# Tuning a minibinder against an EVE domain-containing protein

The target is an EVE domain-containing protein from Candidatus Bathyarchaeota archaeon.

Target sequence: MVQLSNSGVKYWRITVDHPIQTDDTFEYKSLILGDWLRHDYISIGDENPEQASRKRFNEMQNGDKIAVVVDGCLWAVGEIKGFVHRIERKPLHSVRRNVIWYKIARAKLDCFDVPLKTKLANPNTVMSINEKDWNKIVEQLYTKCPEI

Starting minibinder: MKRKYRIFIFQFYSKNKKDQKILFLTDDNFILVYEKNGKKTVEKGNIDKTTEEIIEILKKLRK

Predicted complex (target, then binder):
């Protein structure tokens, strides 16, 4: 028995929030997600700094694991690599953390069984997940993208 | 020597598939394909701009 994964490493799921509902919600979310995957970061809006997801975003530590799930589909797994920082003069999605991506998808991976998909579809932008669910996410990603 | 090139595909479907969008995203460009009133439309642009700038470009093209 080894409990090294429980010694302070946490597991998170993040989705792409949209702070303002517009006709361009799909384009905005997709461009943001694409930017994360291309440039090795995650972000959250700064409009509601007291909301639970913003607090969770700030609580992440280097080495914590992160899964990107959008509309019930897996896009990436990786780890937090940097401190929270703010991009000045960016009106939306200005709070960032750098990441190291272990694997990324180039198209959505609808890989989850229904119970896990339902759990990961939580409306909160940032949620903690347990190690069991993290291990299942990783297994499903590698099964669907074995060449990576 | 070849540069690694990444293509990402994002898709949106409405409840009855009347509003469908596909965004192809490369390191240099975006291509947005959607159907409106039965008409397929293709919009393209450079991705070296900010997300906000790209959204404004897309809004102007749709007018």
């Amino acid at each position: 028995m080894v409990q090294l994964s429980n010694s302070g490493v946490k597991y998170w799921r993040i989705t792409v929030d949209h702070p303002i509902q517009t006709d361009d919600t799909f384009e905005y979310k997709s461009l943001i997600l694409g930017d994360w995957l291309r440039h090795d970061y995650i972000s959250i809006g700064d409009e509601n700094p007291e909301q639970a997801s913003r607090k969770r975003f700030n609580e992440m530590q280097n080495g914590d694991k992160i899964a990107v799930v959008v509309d019930g589909c897996l896009w990436a797994v990786g780890e937090i690599k940097g401190f929270v920082h703010r991009i000045e003069r960016k009106p939306l999605h200005s709070v960032r953390r750098n990441v190291i991506w272990y694997k990324i998808a180039r198209a959505k991976l609808d890989c989850f069984d229904v119970p896990l998909k339902t759990k990961l579809a939580n409306p909160n932008t940032v949620m903690s997940i347990n190690e069991k669910d993290w291990n299942k996410i990783v297994e499903q990603l590698y099964t669907k993208c074995p060449e990576i | 020597m070849k540069r690694k090139y990444r293509i990402f595909i994002f898709q949106f479907y409405s409840k009855n598939k009347k509003d469908q969008k596909i965004l192809f995203l490369t390191d240099d460009n975006f291509i947005l394909v959607y159907e409106k009133n039965g008409k397929k439309t293709v919009e393209k642009g450079n991705i070296d701009k900010t997300t906000e700038e790209i959204i404004e470009i897309l809004k102007k093209l749709r007018k």

All structures here are computed, and so is every verdict on whether a mutation helps, harms or spares binding; nothing is measured.

## The binder's helix and first strand

The first design carries R62N, and the predicted outcome is a large loss of affinity. R62, in the binder's helix, forms salt bridges with target D24 and E27. Asparagine is shorter and uncharged, and with it the model cannot place the binder reliably. This acidic patch probably needs a long, positive partner. The starting sequence remains the working design.

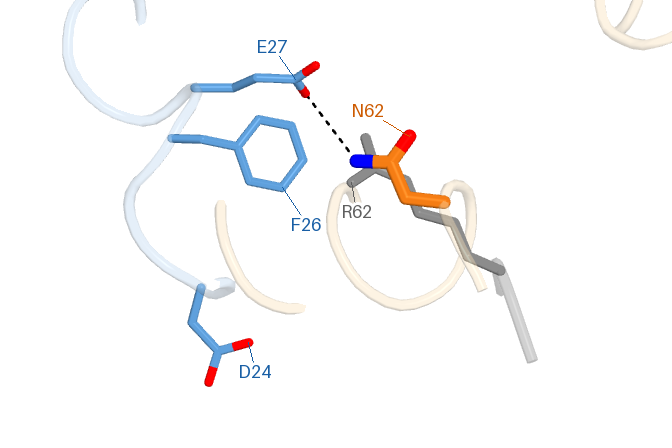
R62N beside target D24, F26 and E27, with the old side chain in gray, the new one in orange and target residues in blue. Only one of the repeated predictions is pictured each time, with dashes for its possible hydrogen bonds; some don't hold up in repeat predictions, and the text doesn't count them.

I7L with I9R is computed to be far worse than the working design. In the binder's first strand, I7 only grazes target R106, while I9 makes a backbone-to-backbone hydrogen bond with it. The variant has no dependable docking position. An arginine beside R106 might be repelled, though the two mutations cannot be judged separately. Both are dropped.

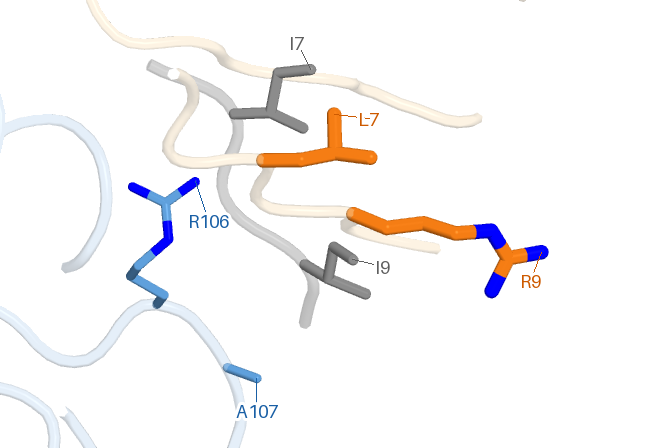
I7L and I9R near target R106 and A107.

Once R6N and I55S are made, the modelled interaction is undermined. R6, on the first strand, lies against target R38 and hydrogen bonds to its backbone, and helix residue I55 packs against target D24, E27, Y28 and L31. Both replacements are small and polar, so lost packing may explain why the binding geometry becomes uncertain. Neither is kept.

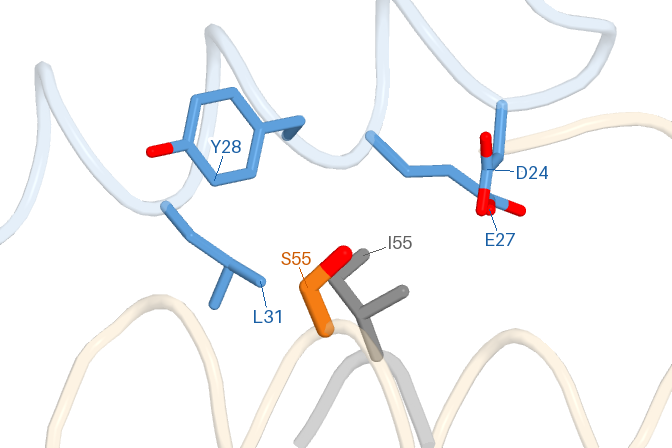
I55S with target D24, E27, Y28 and L31.

For F12W, the prediction is a gain of affinity. This first-strand position rests on target F26 before and after, so no new partner accounts for the result. Tryptophan's broader ring system plausibly covers the target's phenylalanine more fully. W12 enters the working design.

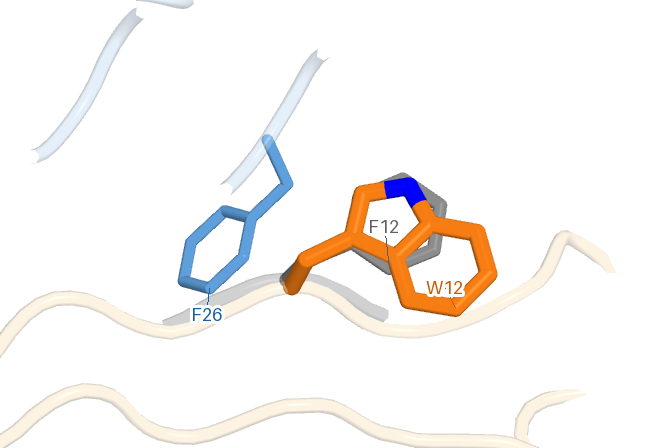
F12W next to target F26.

Against that updated design, I9V with T26S is predicted to bind about equally well. V9 keeps the backbone hydrogen bond to target R106, and second-strand S26 skims target R38 as the threonine did. Elsewhere, binder E52 stops packing against target K90. Each mutation trims only a methyl group, which these positions seem able to spare. The working design keeps I9 and T26.

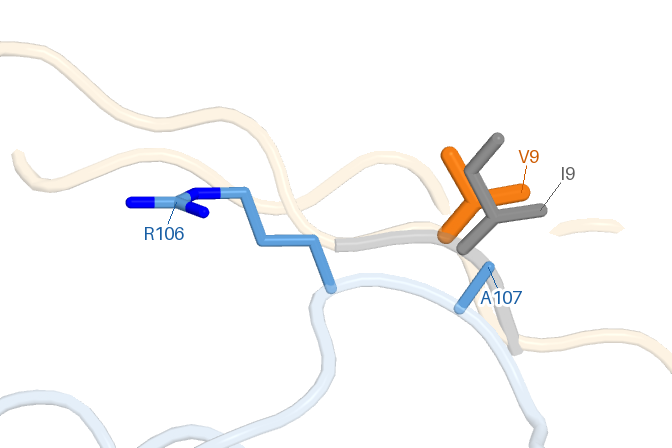
I9V alongside target R106 and A107.

## The sheet's hydrophobic face

With F10H and L23R in place, the computed interaction is severely weakened. F10, on the first strand, nestles among target F26, S30, L33, G34 and W75, and L23, on the second, meets target F26, S30 and L31. No trustworthy complex emerges for the variant. Burying a polar ring and a charge on this largely hydrophobic surface is probably costly, and the pair is discarded.

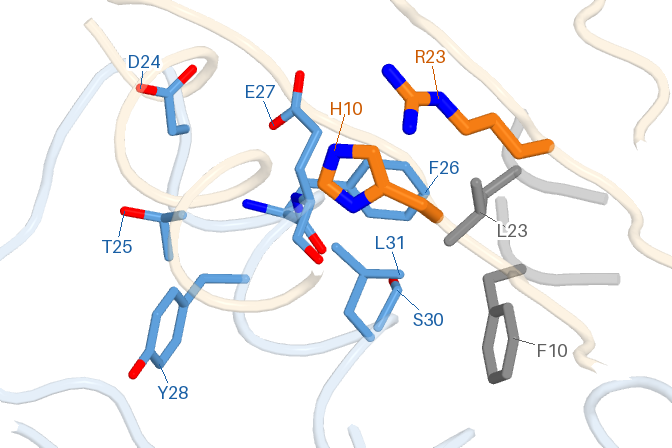
F10H and L23R, laid onto the earlier design's pose, with target F26, E27, S30 and L31 among the residues drawn.

The predicted result of F8R with L23I is a steep drop in affinity. First-strand F8 lies across target L37, R38, I104 and R106, and L23 covers target F26, S30 and L31. Here too the binder's placement is unresolved. Arginine would bring positive charge close to the target's own arginines, while isoleucine's branching might fit less well than leucine's. Either could matter, and neither is retained.

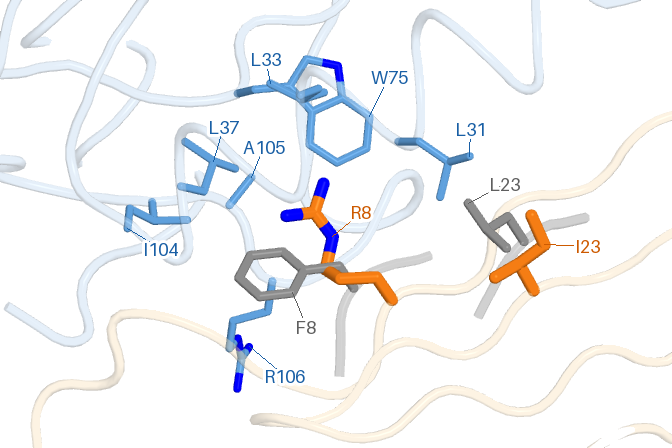
F8R and L23I near target L31, L37, I104 and R106.

F10N alone compares unfavorably with the working design in predicted binding. Asparagine still reaches target F26 and W75 and gains a hydrogen bond to S30, but the ring's packing against S30, L33 and G34 disappears. Binder F8 trades target I104 and R106 for S30 and L33, and binder Y5 picks up I104. The new hydrogen bond apparently cannot repay the lost hydrophobic filling, so F10 stays.

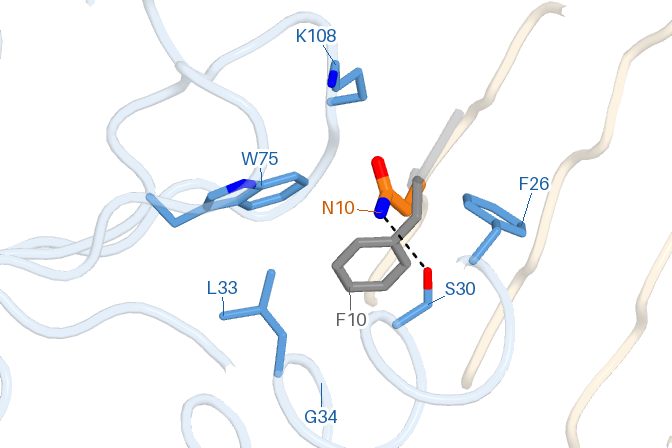
F10N among target F26, S30, L33, G34 and W75.

## The margins of the interface

After D27N and E52K, the modelled interaction is badly undermined. Binder D27, in a loop, only brushes target R38. Helix residue E52 packs against target K90 and P91 and forms a salt bridge with K90. The variant cannot be docked with any certainty. Setting lysine against lysine is the likelier cause, although D27N also removes a negative charge near an arginine. Both are set aside.

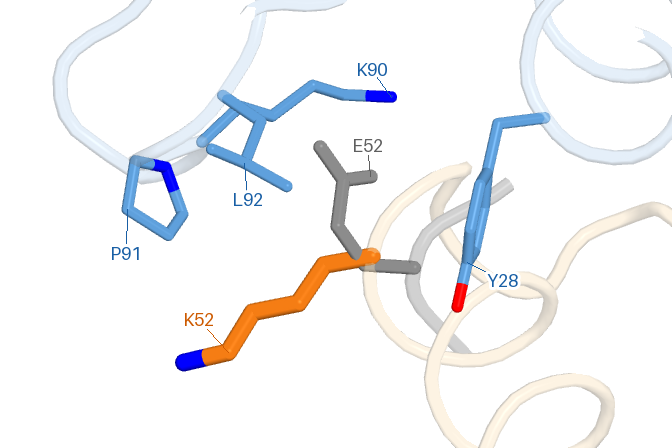
E52K with target Y28, K90, P91 and L92.

Q11E brings essentially no predicted change in affinity. Whether glutamine or glutamate, this first-strand residue makes only glancing contact with target F26 and K108. The added charge forms no salt bridge with the lysine, which may be why it earns nothing. The working design retains Q11.

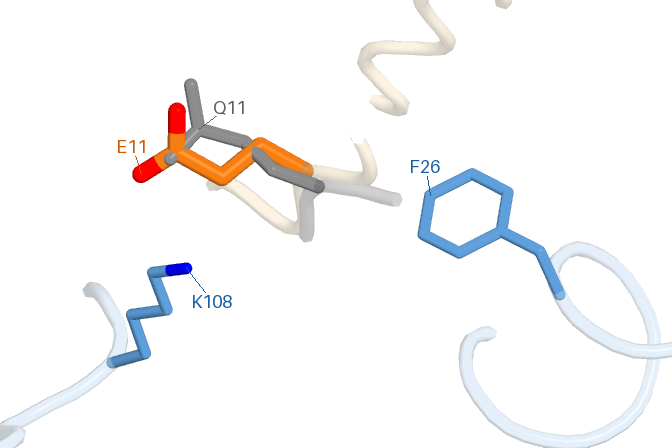
Q11E near target F26 and K108.

F8Y with K21R comes out far below the working design in predicted binding. Y8 touches target L37, R38, I104 and R106, just as F8 does. On the second strand, R21 repeats the lysine's packing against target F26 and E27, its salt bridge with E27 and its hydrogen bond to the D23 backbone. These unchanged contacts do not explain the loss. Tyrosine's hydroxyl might be awkward to bury, but that is conjecture. The pair is not adopted.

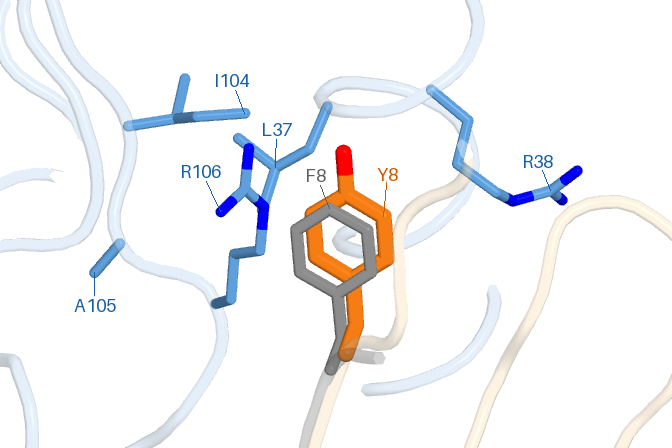
F8Y against target L37, R38, I104 and R106.

## Around target E27

When L32Y and I55L are introduced, the computed interaction is strengthened. On the binder's third strand, L32 simply packs against target E27, whereas Y32 also hydrogen bonds to it. L55 keeps the isoleucine's contacts with target E27, Y28 and L31. A hydroxyl paired with the carboxylate is an appealing explanation, but leucine's shape may contribute too. Both mutations join W12 in the working design.

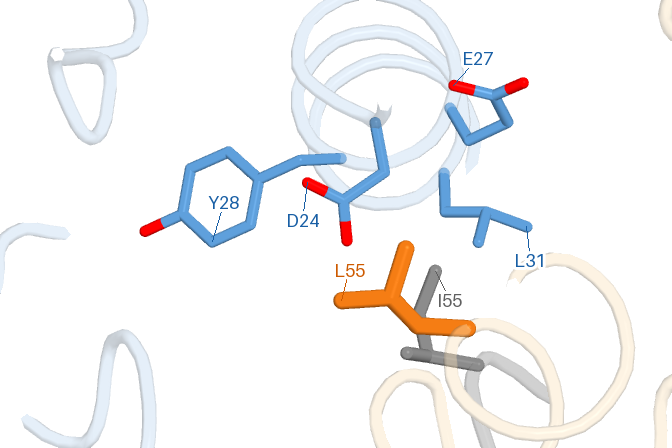
I55L beside target D24, E27, Y28 and L31.

For Q11M with L58R, the model predicts a large loss of affinity. Q11 hardly reaches target F26, while helix residue L58 packs against target E27. Arginine might seem a natural partner for glutamate, yet this variant has no well-defined bound position. The site may need leucine's compact, nonpolar shape, though an effect of M11 cannot be excluded. The working design is unchanged.

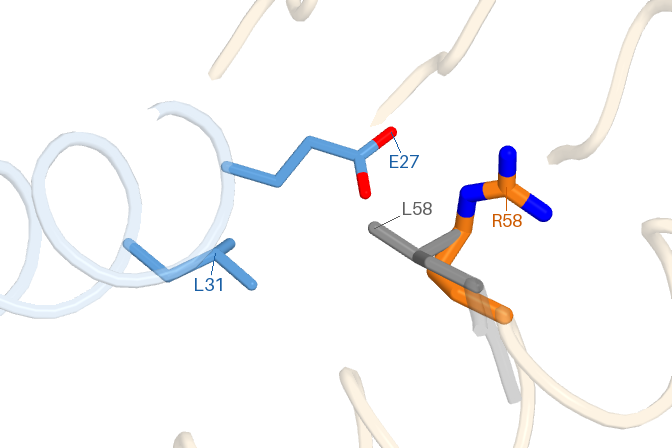
L58R near target E27 and L31.

Relative to the working design, Y32H with L58N is computed to be much worse. Both original residues press against target E27, and Y32 also hydrogen bonds to it. The model is unsure where the variant sits. Histidine may be too short to supply that bond, and asparagine offers less nonpolar surface than leucine. Y32 and L58 remain.

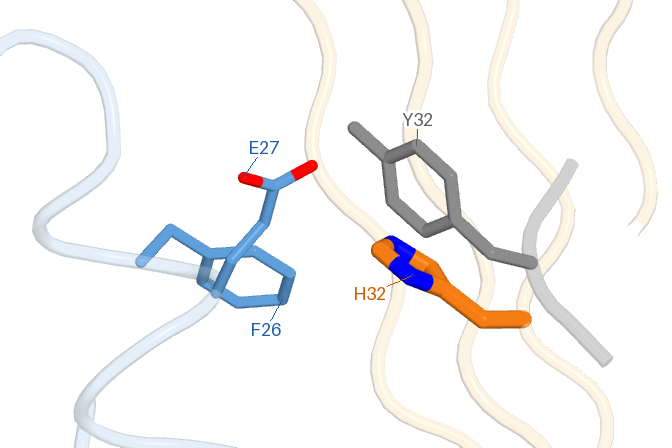
Y32H with target F26 and E27.

Making I47A and L58R sharply weakens the predicted interaction. In a binder loop, I47's packing against target R38 gives way to a hydrogen bond from A47's backbone, and binder L25 now touches R38. R58 loses the leucine's contact with target E27 and finds no lasting partner, so the added charge yields no salt bridge. Lost packing at either position could be responsible, and both mutations are left behind.

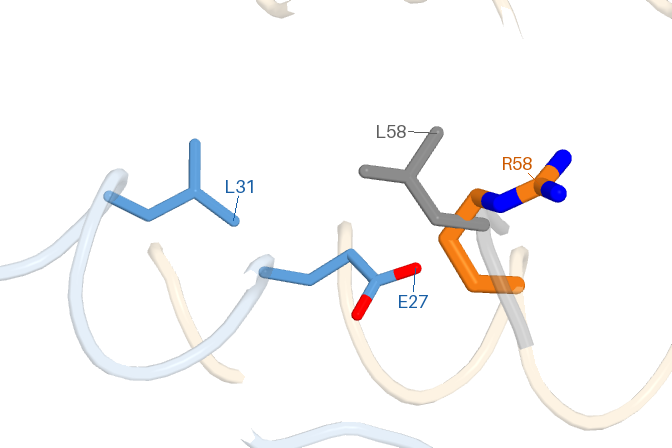
L58R shown with target E27 and L31.

The expected outcome of K21E with I22T, both on the second strand, is a major loss of affinity. K21's salt bridge to target E27, its packing on F26 and E27 and its hydrogen bond to the D23 backbone are replaced by a negative charge close to E27. T22 gives up a faint contact with target F26.

Binder F10 and L23 also lose target F26, and L23 loses S30, while binder W12 gains target E27 and T51 gains I32. Charge repulsion plausibly shifts the hydrophobic face, although I22T may share the blame. Neither mutation goes forward.

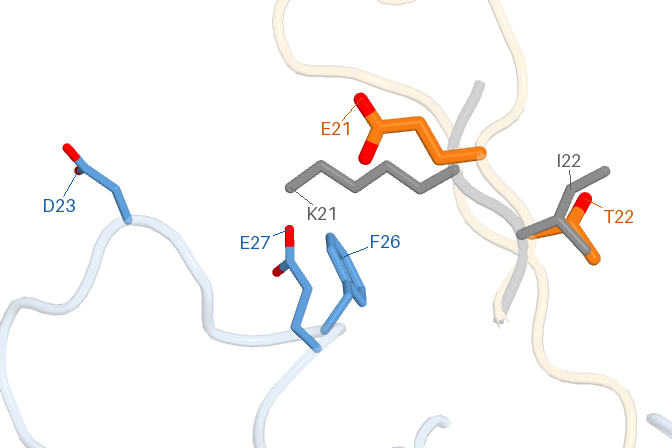
K21E and I22T near target D23, F26 and E27.

## The helix and the outlying loops

E52M is predicted to bind less well than the working design. E52 forms a salt bridge with target K90, packs against P91 and L92, and hydrogen bonds to the L92 backbone. Methionine keeps only the L92 packing. This target loop seems to reward the carboxylate itself, which also fits the earlier result with E52K. E52 stays.

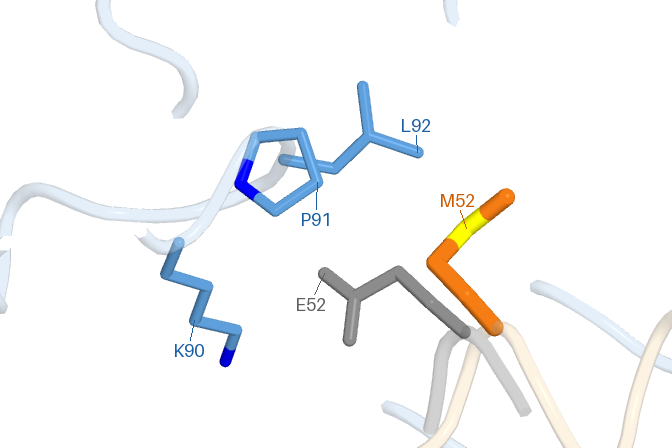
E52M beside target K90, P91 and L92.

Once R3M is made, the modelled interaction is much the same as before. Neither side chain at this loop position near the binder's N-terminus makes persistent contact with the target, so its chemistry probably matters little. R3 is kept.

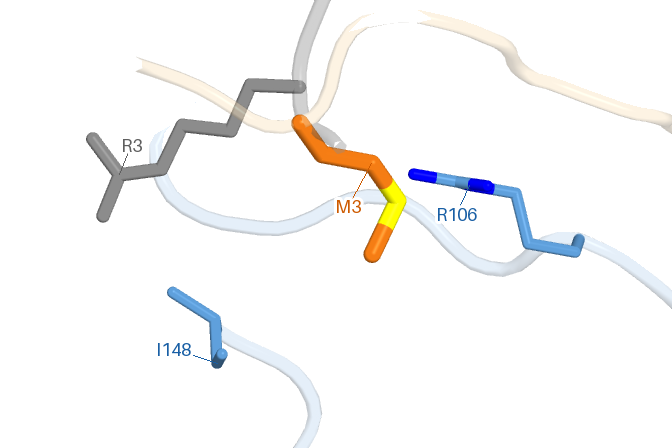
R3M with target R106 and I148.

For K21R with T51V, the predicted outcome is higher affinity. R21 preserves the lysine's contacts with target D23, F26 and E27, including the salt bridge. In the helix, T51 touches only target L31, whereas V51 also reaches I32 and D35. Exchanging a hydroxyl for a methyl plausibly suits that leucine and isoleucine, though neither mutation is tested alone. Both are carried forward. Because R21 is accommodated here, suspicion for the earlier loss falls more on F8Y, albeit in a different background.

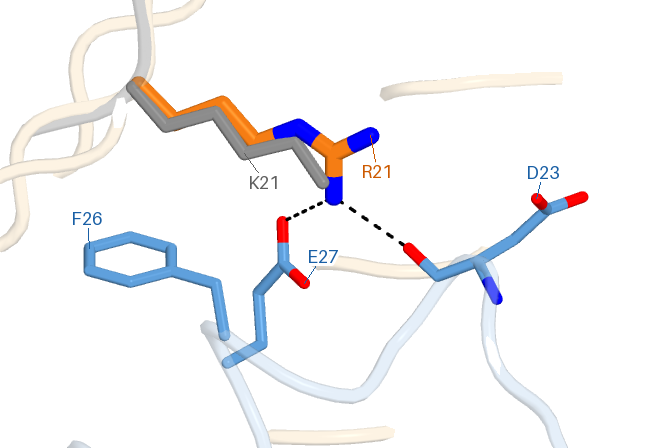
K21R with target D23, F26 and E27.

## What this target wants from a binder

The best design overall combines F12W, K21R, L32Y, T51V and I55L. It is predicted to bind far better than the starting design, and its interface is modelled with confidence.

Final minibinder: MKRKYRIFIFQWYSKNKKDQRILFLTDDNFIYVYEKNGKKTVEKGNIDKTVEEILEILKKLRK

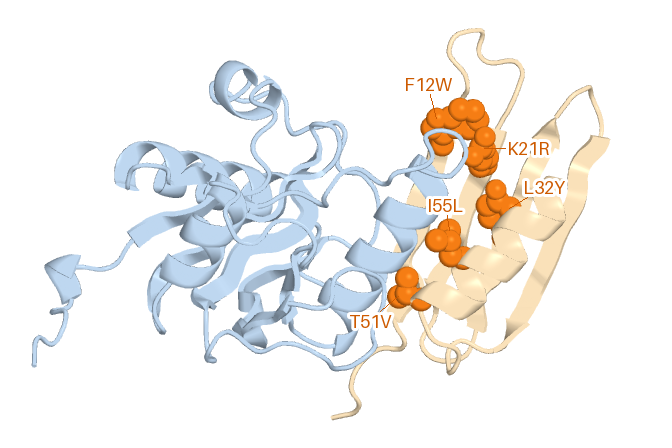
The whole final complex, with the target in pale blue, the binder in pale orange and the side chains that differ from the start as orange spheres.

The predictions favor a hydrophobic face laid along the target's helical surface from F26 to R38. Binder F8 and F10 supply aromatic bulk, tryptophan surpasses phenylalanine at position 12, and L23, V51, L55 and L58 provide aliphatic packing. At the sheet's edge, isoleucine or valine at position 9 maintains the backbone hydrogen bond to target R106.

Around that face, the predictions favor complementary polar groups. Target D24 and E27 are met by arginine at binder position 62, and E27 also by arginine or lysine at 21 and a tyrosine hydroxyl at 32. Target K90 and its loop call for glutamate at binder position 52. Binder positions 3 and 11 offer no predicted gain from R3M or Q11E.

The predictions argue against reversing or removing those paired charges, and against polar or charged replacements at binder positions 8, 10, 23, 55 and 58. The evidence is most direct for positions 10, 12, 52 and 62, each mutated alone; the other preferences rest on paired mutations and are less certain.